Binder mutants against a bacterial PemK/MazF toxin

The target is a bacterial type II toxin-antitoxin system PemK/MazF family toxin.

Target sequence: MTTPTRGELWWCEHPDIGRRPVAVLSRDAAIRGRRLAIVAPCTTTVRGLPSEVRLHPGEDPVPRDCVVNLDSIEQVSIALLTDRLGRLSDDRLRALCAALAVAVDC

Starting minibinder sequence: HPETLEELIEESKRAVLRLIAREKAGKPITDEGYDFLAHMLKVKRAHRAGKVTPRMERRLRRMLSAATAYLERAEAADQ

In silico complex, binder last:
Amino acid sequence: MTTPTRGELWWCEHPDIGRRPVAVLSRDAAIRGRRLAIVAPCTTTVRGLPSEVRLHPGEDPVPRDCVVNLDSIEQVSIALLTDRLGRLSDDRLRALCAALAVAVDC
Amino acid sequence: HPETLEELIEESKRAVLRLIAREKAGKPITDEGYDFLAHMLKVKRAHRAGKVTPRMERRLRRMLSAATAYLERAEAADQ
Repeated sequence: MTTPTRGELWWCEHPDIGRRPVAVLSRDAAIRGRRLAIVAPCTTTVRGLPSEVRLHPGEDPVPRDCVVNLDSIEQVSIALLTDRLGRLSDDRLRALCAALAVAVDC
Repeated sequence: HPETLEELIEESKRAVLRLIAREKAGKPITDEGYDFLAHMLKVKRAHRAGKVTPRMERRLRRMLSAATAYLERAEAADQ
């Protein structure tokens, strides 16, 4: 089983909210050492907030249109990250960083 | 050295925004930085609800201190 790395999307079997994609934000070394990752969830509900980053099939490794919610980051066990969807582009990672700044500033 | 919870949250916000600015400039946030960011957001939400515990506040103070020291070292190395 491959270890999640920063910038990847994974299916997460979250105990409270069910199965959903998440974006991995934390660095690889800490993931391997602590077996924990800091993640931001993806949802199909679009609220149009500046703390959201839109993802599209064909451009991003997602099965349908969705948003990454940077206002909802959390730490999860990597045991909950079950299936790798793919890796986000550098442009997407820059967008995630900008949206995270907005989430902090609110 | 913030004295109130509100000052602590504001100082933490500024420190987190400095970490994010560094990431935009190609200097990734460390995992400790992401832990700090996540906890600061948790304390912010709890503060709005009037539910910040002394343990949550102490943890944020420790994280802010560590993040400030990291930023000072990282900014000195950039010179």

All structures and binding outcomes here come from computation, and none has been measured.

1. Binder Leu37, in helix 2, rests against target Ile73 and Leu100. True or false: Leu37Phe is predicted to cost the binder some of its binding? True, predicted binding falls, and the starting design remains the incumbent, the best design so far and the basis of the next mutant. The mutant cannot be placed reliably on the target, so its contacts are unknown. A rigid aromatic ring may fit poorly in the space leucine occupies.

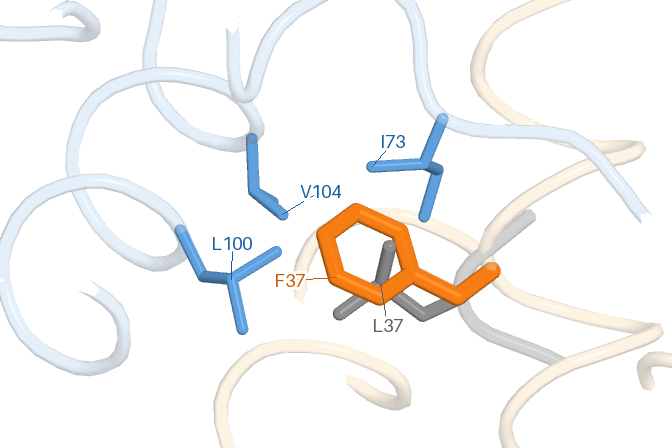
Leu37Phe is shown with the old side chain in gray, the new one in orange, and target Ile73, Leu100 and Val104 in blue. Throughout, dashed lines are the polar contacts of just the one model drawn; the text follows the consensus of the predictions, so the two can differ.

2. Binder Asp35, in helix 2, forms a salt bridge with target Arg34. What is the predicted effect of Asp35Glu on binding? Positive, and this mutant becomes the incumbent. Glu35 keeps the salt bridge and also lies against target Gln75. Its extra methylene probably lets the same negative charge reach its partner while the side chain covers more surface.

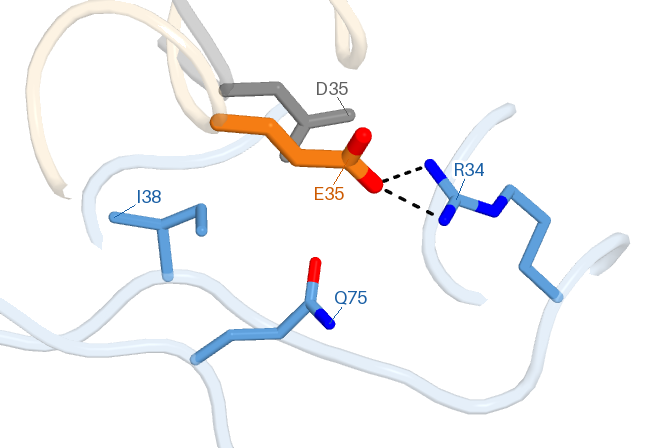
Asp35Glu is shown with target Arg34, Ile38 and Gln75.

3. Binder Ile29, in the loop between helices 1 and 2, only grazes target Arg27. Does computed binding rise after Ile29Arg? No, it falls sharply, and the incumbent stays. No dependable bound arrangement emerges, so contacts cannot explain the loss. One possibility is repulsion, since the replacement brings a positive charge near target Arg6 and Arg27.

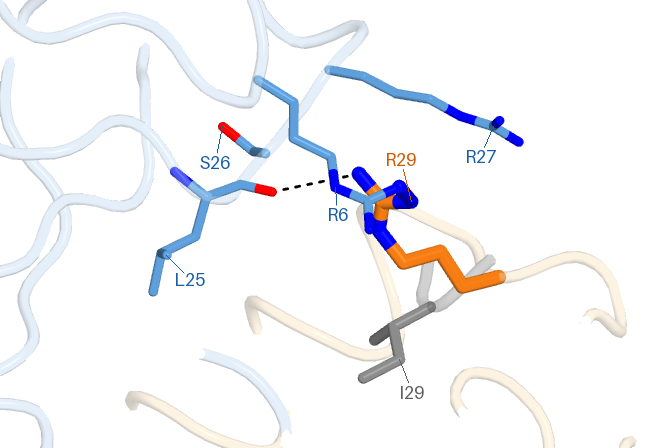
Ile29Arg appears beside target Arg6, Leu25, Ser26 and Arg27.

4. Binder Ile20, in helix 1, sits against Leu100 and Ala101 in a target helix. Which way does predicted affinity move with Ile20Pro? Downward, so the replacement is dropped. Pro20 makes no lasting contact with the target, and binder Lys24 loses its contact with target Cys97. Proline lacks the backbone NH that a helix uses for hydrogen bonding, so it probably distorts helix 1 as well as removing hydrophobic bulk.

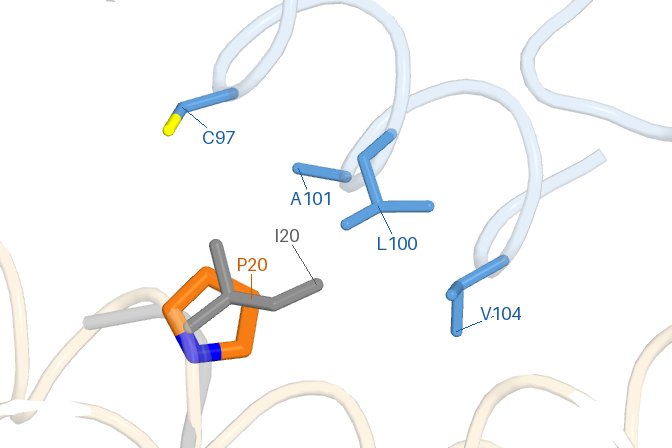
Ile20Pro is drawn with target Cys97, Leu100, Ala101 and Val104.

5. Binder Tyr34, in helix 2, hydrogen-bonds to target Arg6 and lies against target Leu25, Ser26 and Ile38. Is Tyr34Ile expected to let the binder engage the target more strongly? Yes, more strongly in the prediction, making this the incumbent. Ile34 touches only target Ile38, but the backbone of binder Ile29 now hydrogen-bonds to target Arg6, and binder Asp31 meets target Ser26 and Arg27. The patch may prefer a side chain without tyrosine's hydroxyl, or the nearby binder loop may settle closer.

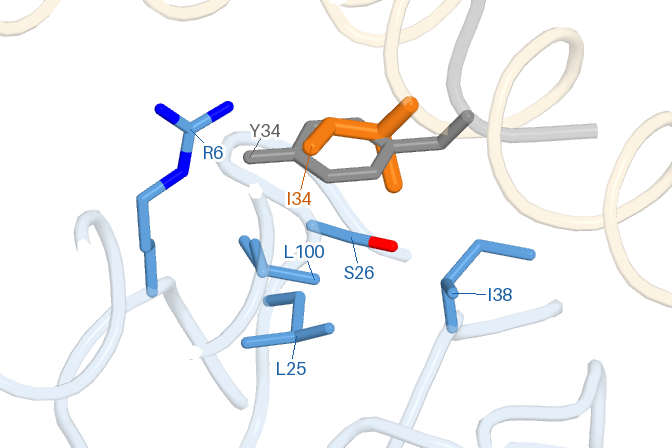
Tyr34Ile is shown among target Arg6, Leu25, Ser26, Ile38 and Leu100.

6. Binder Ile20 contacts target Leu100 and Ala101, while binder Met40, in helix 2, contacts target Val104. Which is predicted to bind more tightly, the mutant with Ile20Leu and Met40Leu or the incumbent? The mutant, and both replacements carry forward. Leu20 keeps both contacts and adds target Cys97, while Leu40 only brushes target Val104. Binder Asp31 gains contact with target Ala30 and binder Leu41 with target Ala103, although some contacts go, including the bond from binder Ile29 to target Arg6. Leucine's shape may seat the helices better, but neither replacement can be credited alone.

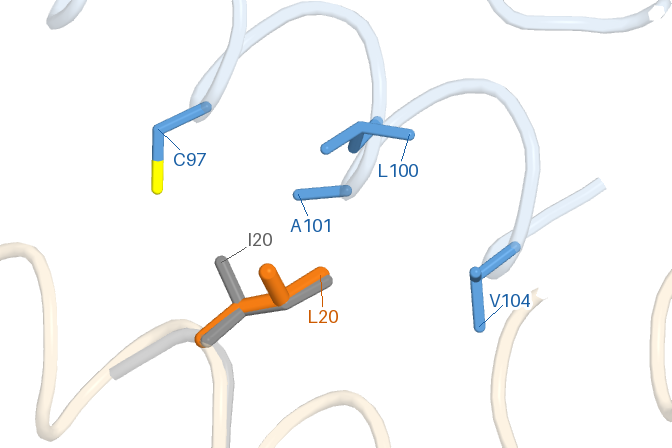
Ile20Leu appears with target Cys97, Leu100, Ala101 and Val104.

7. Binder Asp31, early in helix 2, touches target Arg27 and Ala30 and hydrogen-bonds to their backbones. True or false: Asp31Pro would weaken modelled binding? True, and by a wide margin, so the incumbent stands. Pro31 hardly reaches target Ala30. The binder also loses the salt bridge from Glu23 to target Arg27, and the contacts of Glu35 with target Ile38 and of Ala38 with target Ile73. Such scattered losses suggest that proline's constrained ring shifts how helix 2 meets the target.

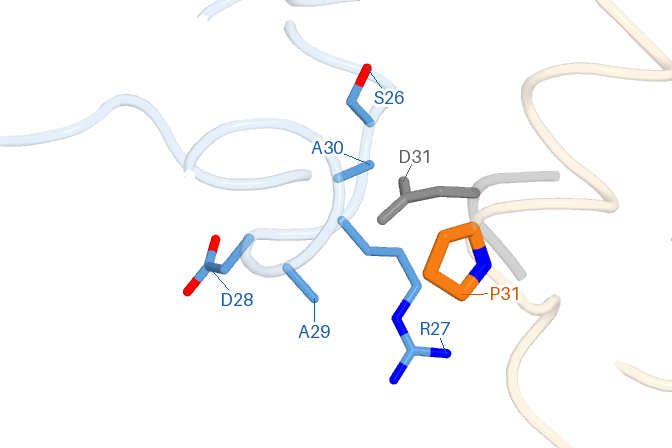
Asp31Pro is drawn beside the target stretch from Ser26 to Ala30.

8. Binder Leu40 makes only glancing contact with target Val104. What, is the computed effect of Leu40Tyr on binding? Negative, and strongly so, leaving Leu40 in place. The binder adopts a different orientation, in which Tyr40 just reaches target Pro15. The large ring probably cannot be accommodated in the original arrangement, even though leucine touches so little of the target there.

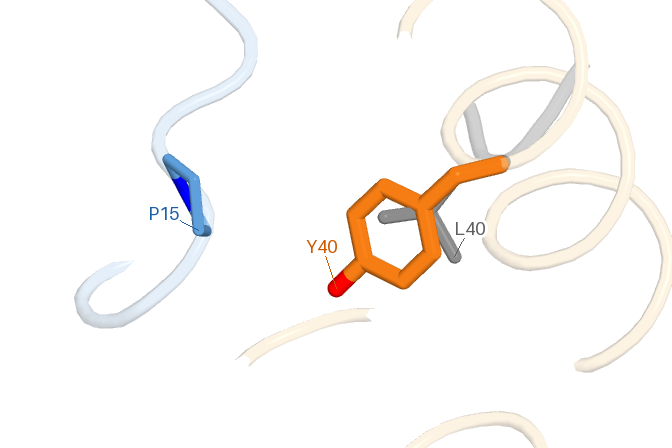
Leu40Tyr is shown near target Pro15, with the two binders superimposed.

9. Binder Val16, in helix 1, leans on target Val104. Does predicted binding rise after Val16Ala? Yes, it rises, and the mutant takes over as incumbent. Ala16 still touches target Val104, while binder Asp31 loses its packing with target Ala30 and binder Leu37 its packing with target Val104. These contacts do not explain the gain. Alanine favors a helix more than beta-branched valine does, which may contribute.

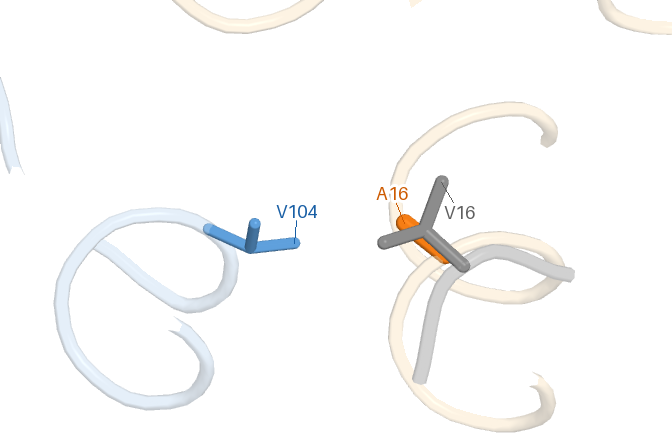
Val16Ala appears next to target Val104.

10. In helix 2, binder Ile34 contacts target Leu25 and Ile38, and binder Ala38 contacts target Ile73. In which direction does modelled affinity move with Ile34Trp and Ala38Val together? Upward, and both join the incumbent. Trp34 spreads over target Leu25, Ser26, Ile38 and Leu100, while Val38 reaches target Ile38, Ile73 and Glu74. Binder Leu20, Pro28 and Asp31 pick up target Val104, Arg27 and Arg34 respectively, as a few other contacts lapse. Fuller coverage of a largely hydrophobic surface is the likely reason, though this mutant does not separate the two replacements.

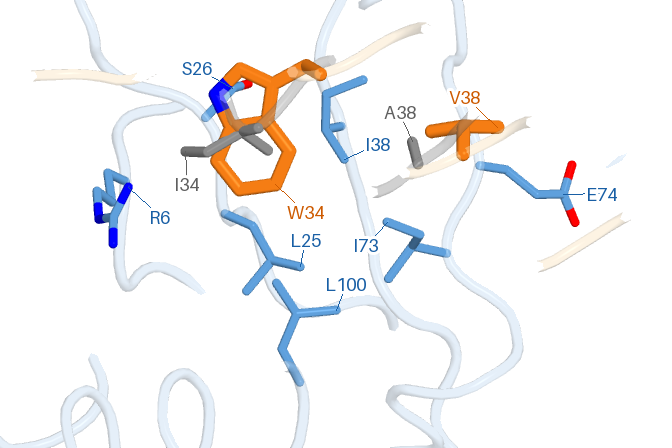
Ile34Trp and Ala38Val are shown with target Arg6, Leu25, Ser26, Ile38, Ile73, Glu74 and Leu100.

11. Binder Leu20 nestles against target Leu100, Ala101 and Val104, and binder Arg48, in helix 2, skims target Asp71. Will Leu20Tyr with Arg48Trp strengthen predicted binding? No, it becomes much weaker, and neither is kept. Tyr20 hydrogen-bonds to the backbone of target Cys97 and touches that residue and Ala101, but not Leu100 or Val104. Trp48 finds no consistent partner, and binder Leu17 loses target Ala101. Tyrosine may be too large to sit where leucine does, but either replacement could be responsible.

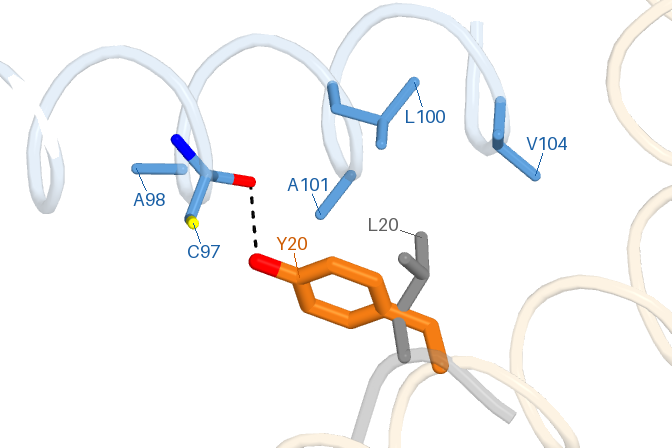
Leu20Tyr is drawn with target Cys97, Ala98, Leu100, Ala101 and Val104.

12. Binder Trp34 covers target Leu25, Ser26, Ile38 and Leu100. Between the incumbent and a Trp34Ile mutant that retains Val38, which is expected to bind more tightly? The incumbent, so Trp34 stays. Ile34 reaches only target Ile38. Binder Leu20 and Glu23 regain target Cys97 and binder Ile29 bonds to target Arg6 again, but other packing against target Arg34, Glu74 and Val104 is lost. This single replacement shows that tryptophan contributes in its own right, probably because its broad, mostly nonpolar ring spans the patch.

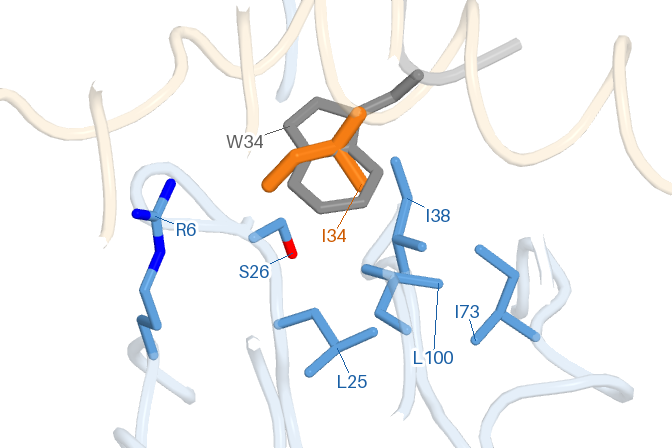
Trp34Ile appears among target Arg6, Leu25, Ser26, Ile38, Ile73 and Leu100.

13. Binder Lys13, in helix 1, lies along target Val104 and Asp105 and hydrogen-bonds to the backbone of the latter. True or false: Lys13His would reduce computed binding? True, the loss is large, and the incumbent keeps Lys13. His13 makes a hydrogen bond to the backbone of target Val104 but none of lysine's packing. Shorter and mostly uncharged, histidine is probably a poor match for the target's acidic C-terminal end.

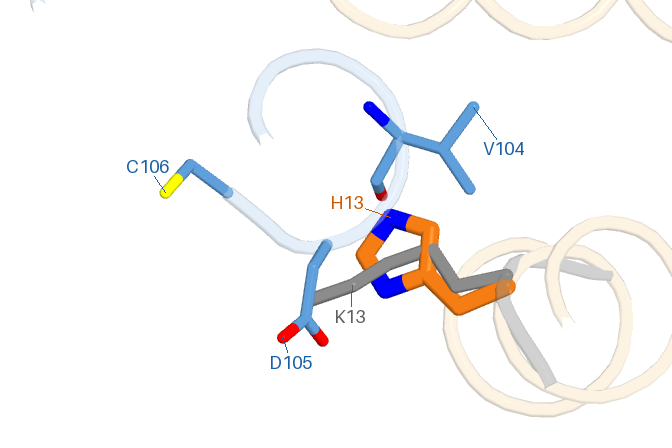
Lys13His is shown with target Val104, Asp105 and Cys106.

14. Binder Leu37 now makes only light contact with target Ile73 and Val104. What verdict describes the predicted effect of Leu37Gln on binding? Negative, with a steep drop that leaves the incumbent unchanged. The mutant's position on the target is too uncertain for contacts to be read. A polar amide is probably costly in these hydrophobic surroundings. Taken with Leu37Phe, this suggests that both leucine's shape and its nonpolar character matter.

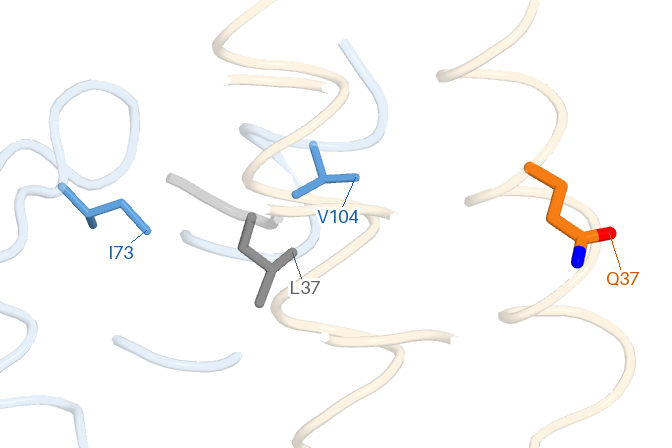
Leu37Gln is overlaid on the incumbent's pose, beside target Ile73 and Val104.

15. Binder Glu23, in helix 1, forms a salt bridge with target Arg6. Does modelled binding increase after Glu23Tyr? No, it falls, and Glu23 is retained. Tyr23 hydrogen-bonds to target Arg6 and to the backbone of target Leu25, and it rests against target Arg6 and Cys97. These added contacts apparently fail to make up for the lost pairing of opposite charges.

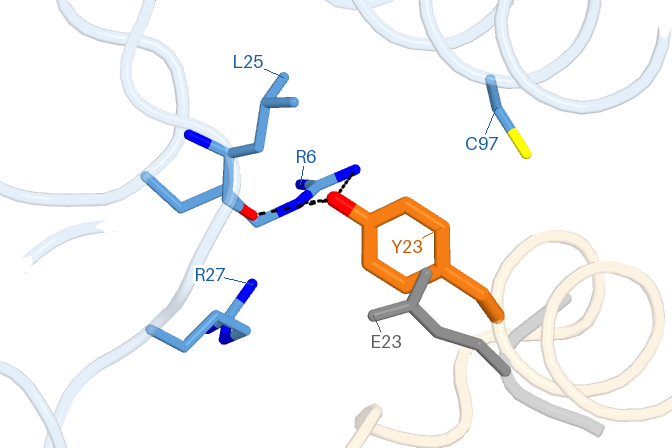
Glu23Tyr is drawn with target Arg6, Leu25, Arg27 and Cys97.

16. Binder Arg48 has just a faint contact with target Asp71. Where does predicted affinity go with Arg48Ala? Essentially nowhere, and the incumbent keeps its place. Ala48 has no persistent contact with the target, so the arginine seems to add little. Losing it is therefore unlikely to explain mutant 11, although a harmful effect of tryptophan at this position remains possible.

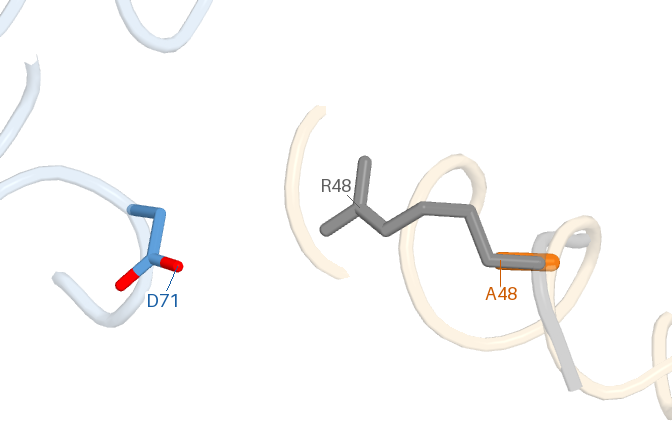
Arg48Ala appears with target Asp71.

17. Binder Leu40 sits at the edge of contact with target Val104. Will Leu40Ala give the binder a stronger predicted hold on the target? No, a weaker one, so the replacement is set aside. Ala40 has no stable target contact. Binder Lys13 trades its hydrogen bond to the backbone of target Asp105 for a salt bridge, and binder Lys44 and Arg48 gain contacts with target Cys106. Since tyrosine also fares badly here, a medium-sized nonpolar side chain may best fill the space and support the binder's helices.

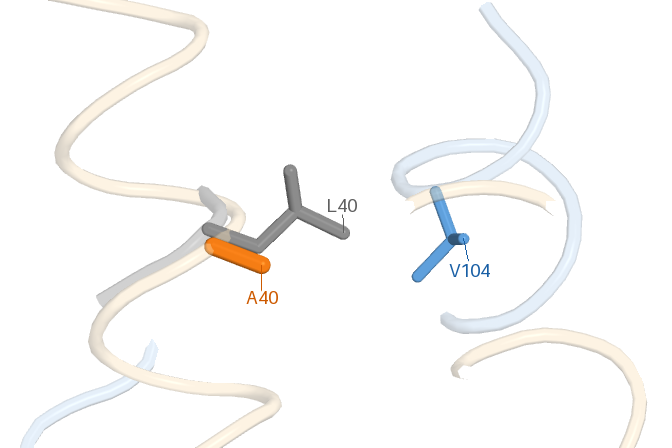
Leu40Ala is shown beside target Val104.

18. Binder Asp31 now lies against target Arg34 and forms a salt bridge with it. Which has the tighter computed binding, the Asp31Val mutant or the incumbent? Neither, as they look about equivalent, and Asp31 stays. Val31 gives up the salt bridge but touches target Ala30 and Arg34. Nonpolar contact may offset the lost charge pair, which suggests that the trouble with Asp31Pro lies mainly in proline's geometry.

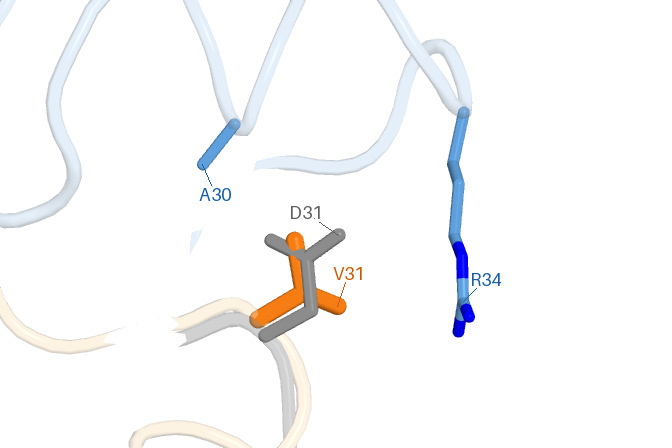
Asp31Val is drawn with target Ala30 and Arg34.

The best design overall is mutant 10, which is predicted to bind far better than the start and has a confidently modelled interface. Relative to the start, it carries Val16Ala, Ile20Leu, Tyr34Trp, Asp35Glu, Ala38Val and Met40Leu.

Final sequence: HPETLEELIEESKRAALRLLAREKAGKPITDEGWEFLVHLLKVKRAHRAGKVTPRMERRLRRMLSAATAYLERAEAADQ

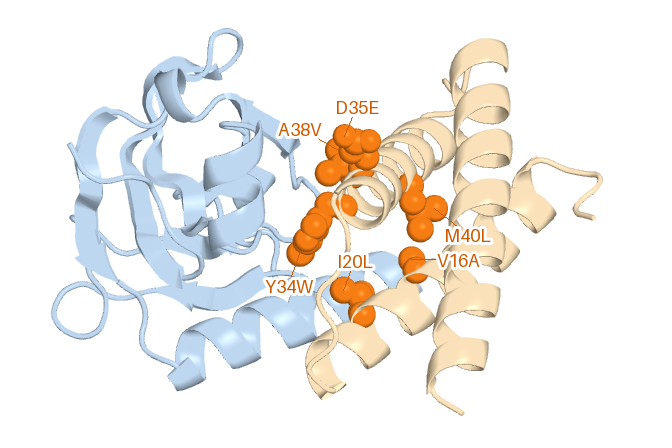
The whole final complex has the target in pale blue and the binder in pale orange, with side chains that differ from the start as orange spheres.

The predictions favor a binder that presents a hydrophobic face across two helices. On helix 1, small Ala16 and aliphatic Leu17 and Leu20 cover the target helix around Leu100, Ala101 and Val104. On helix 2, broad Trp34 spans target Leu25, Ser26, Ile38 and Leu100, while binder Val38 and Leu41 meet target Ile73. Leucine is favored at binder positions 37 and 40 despite its slight contact with the target.

Around that face, the predictions favor matched charges and hydrogen bonds: binder Glu23 facing target Arg6, binder Glu35 facing target Arg34, and the long, positive binder Lys13 at target Val104 and Asp105. Binder Lys44 and Arg45 bond to the target's backbone, though, like Leu17 and Leu41, they are untested by replacement. Binder position 31 tolerates valine, and position 48 tolerates alanine.

In the binder, the predictions disfavor proline at 20 or 31, arginine at 29, histidine at 13, tyrosine at 23, phenylalanine or glutamine at 37, tyrosine or alanine at 40, and the combination of Tyr20 with Trp48.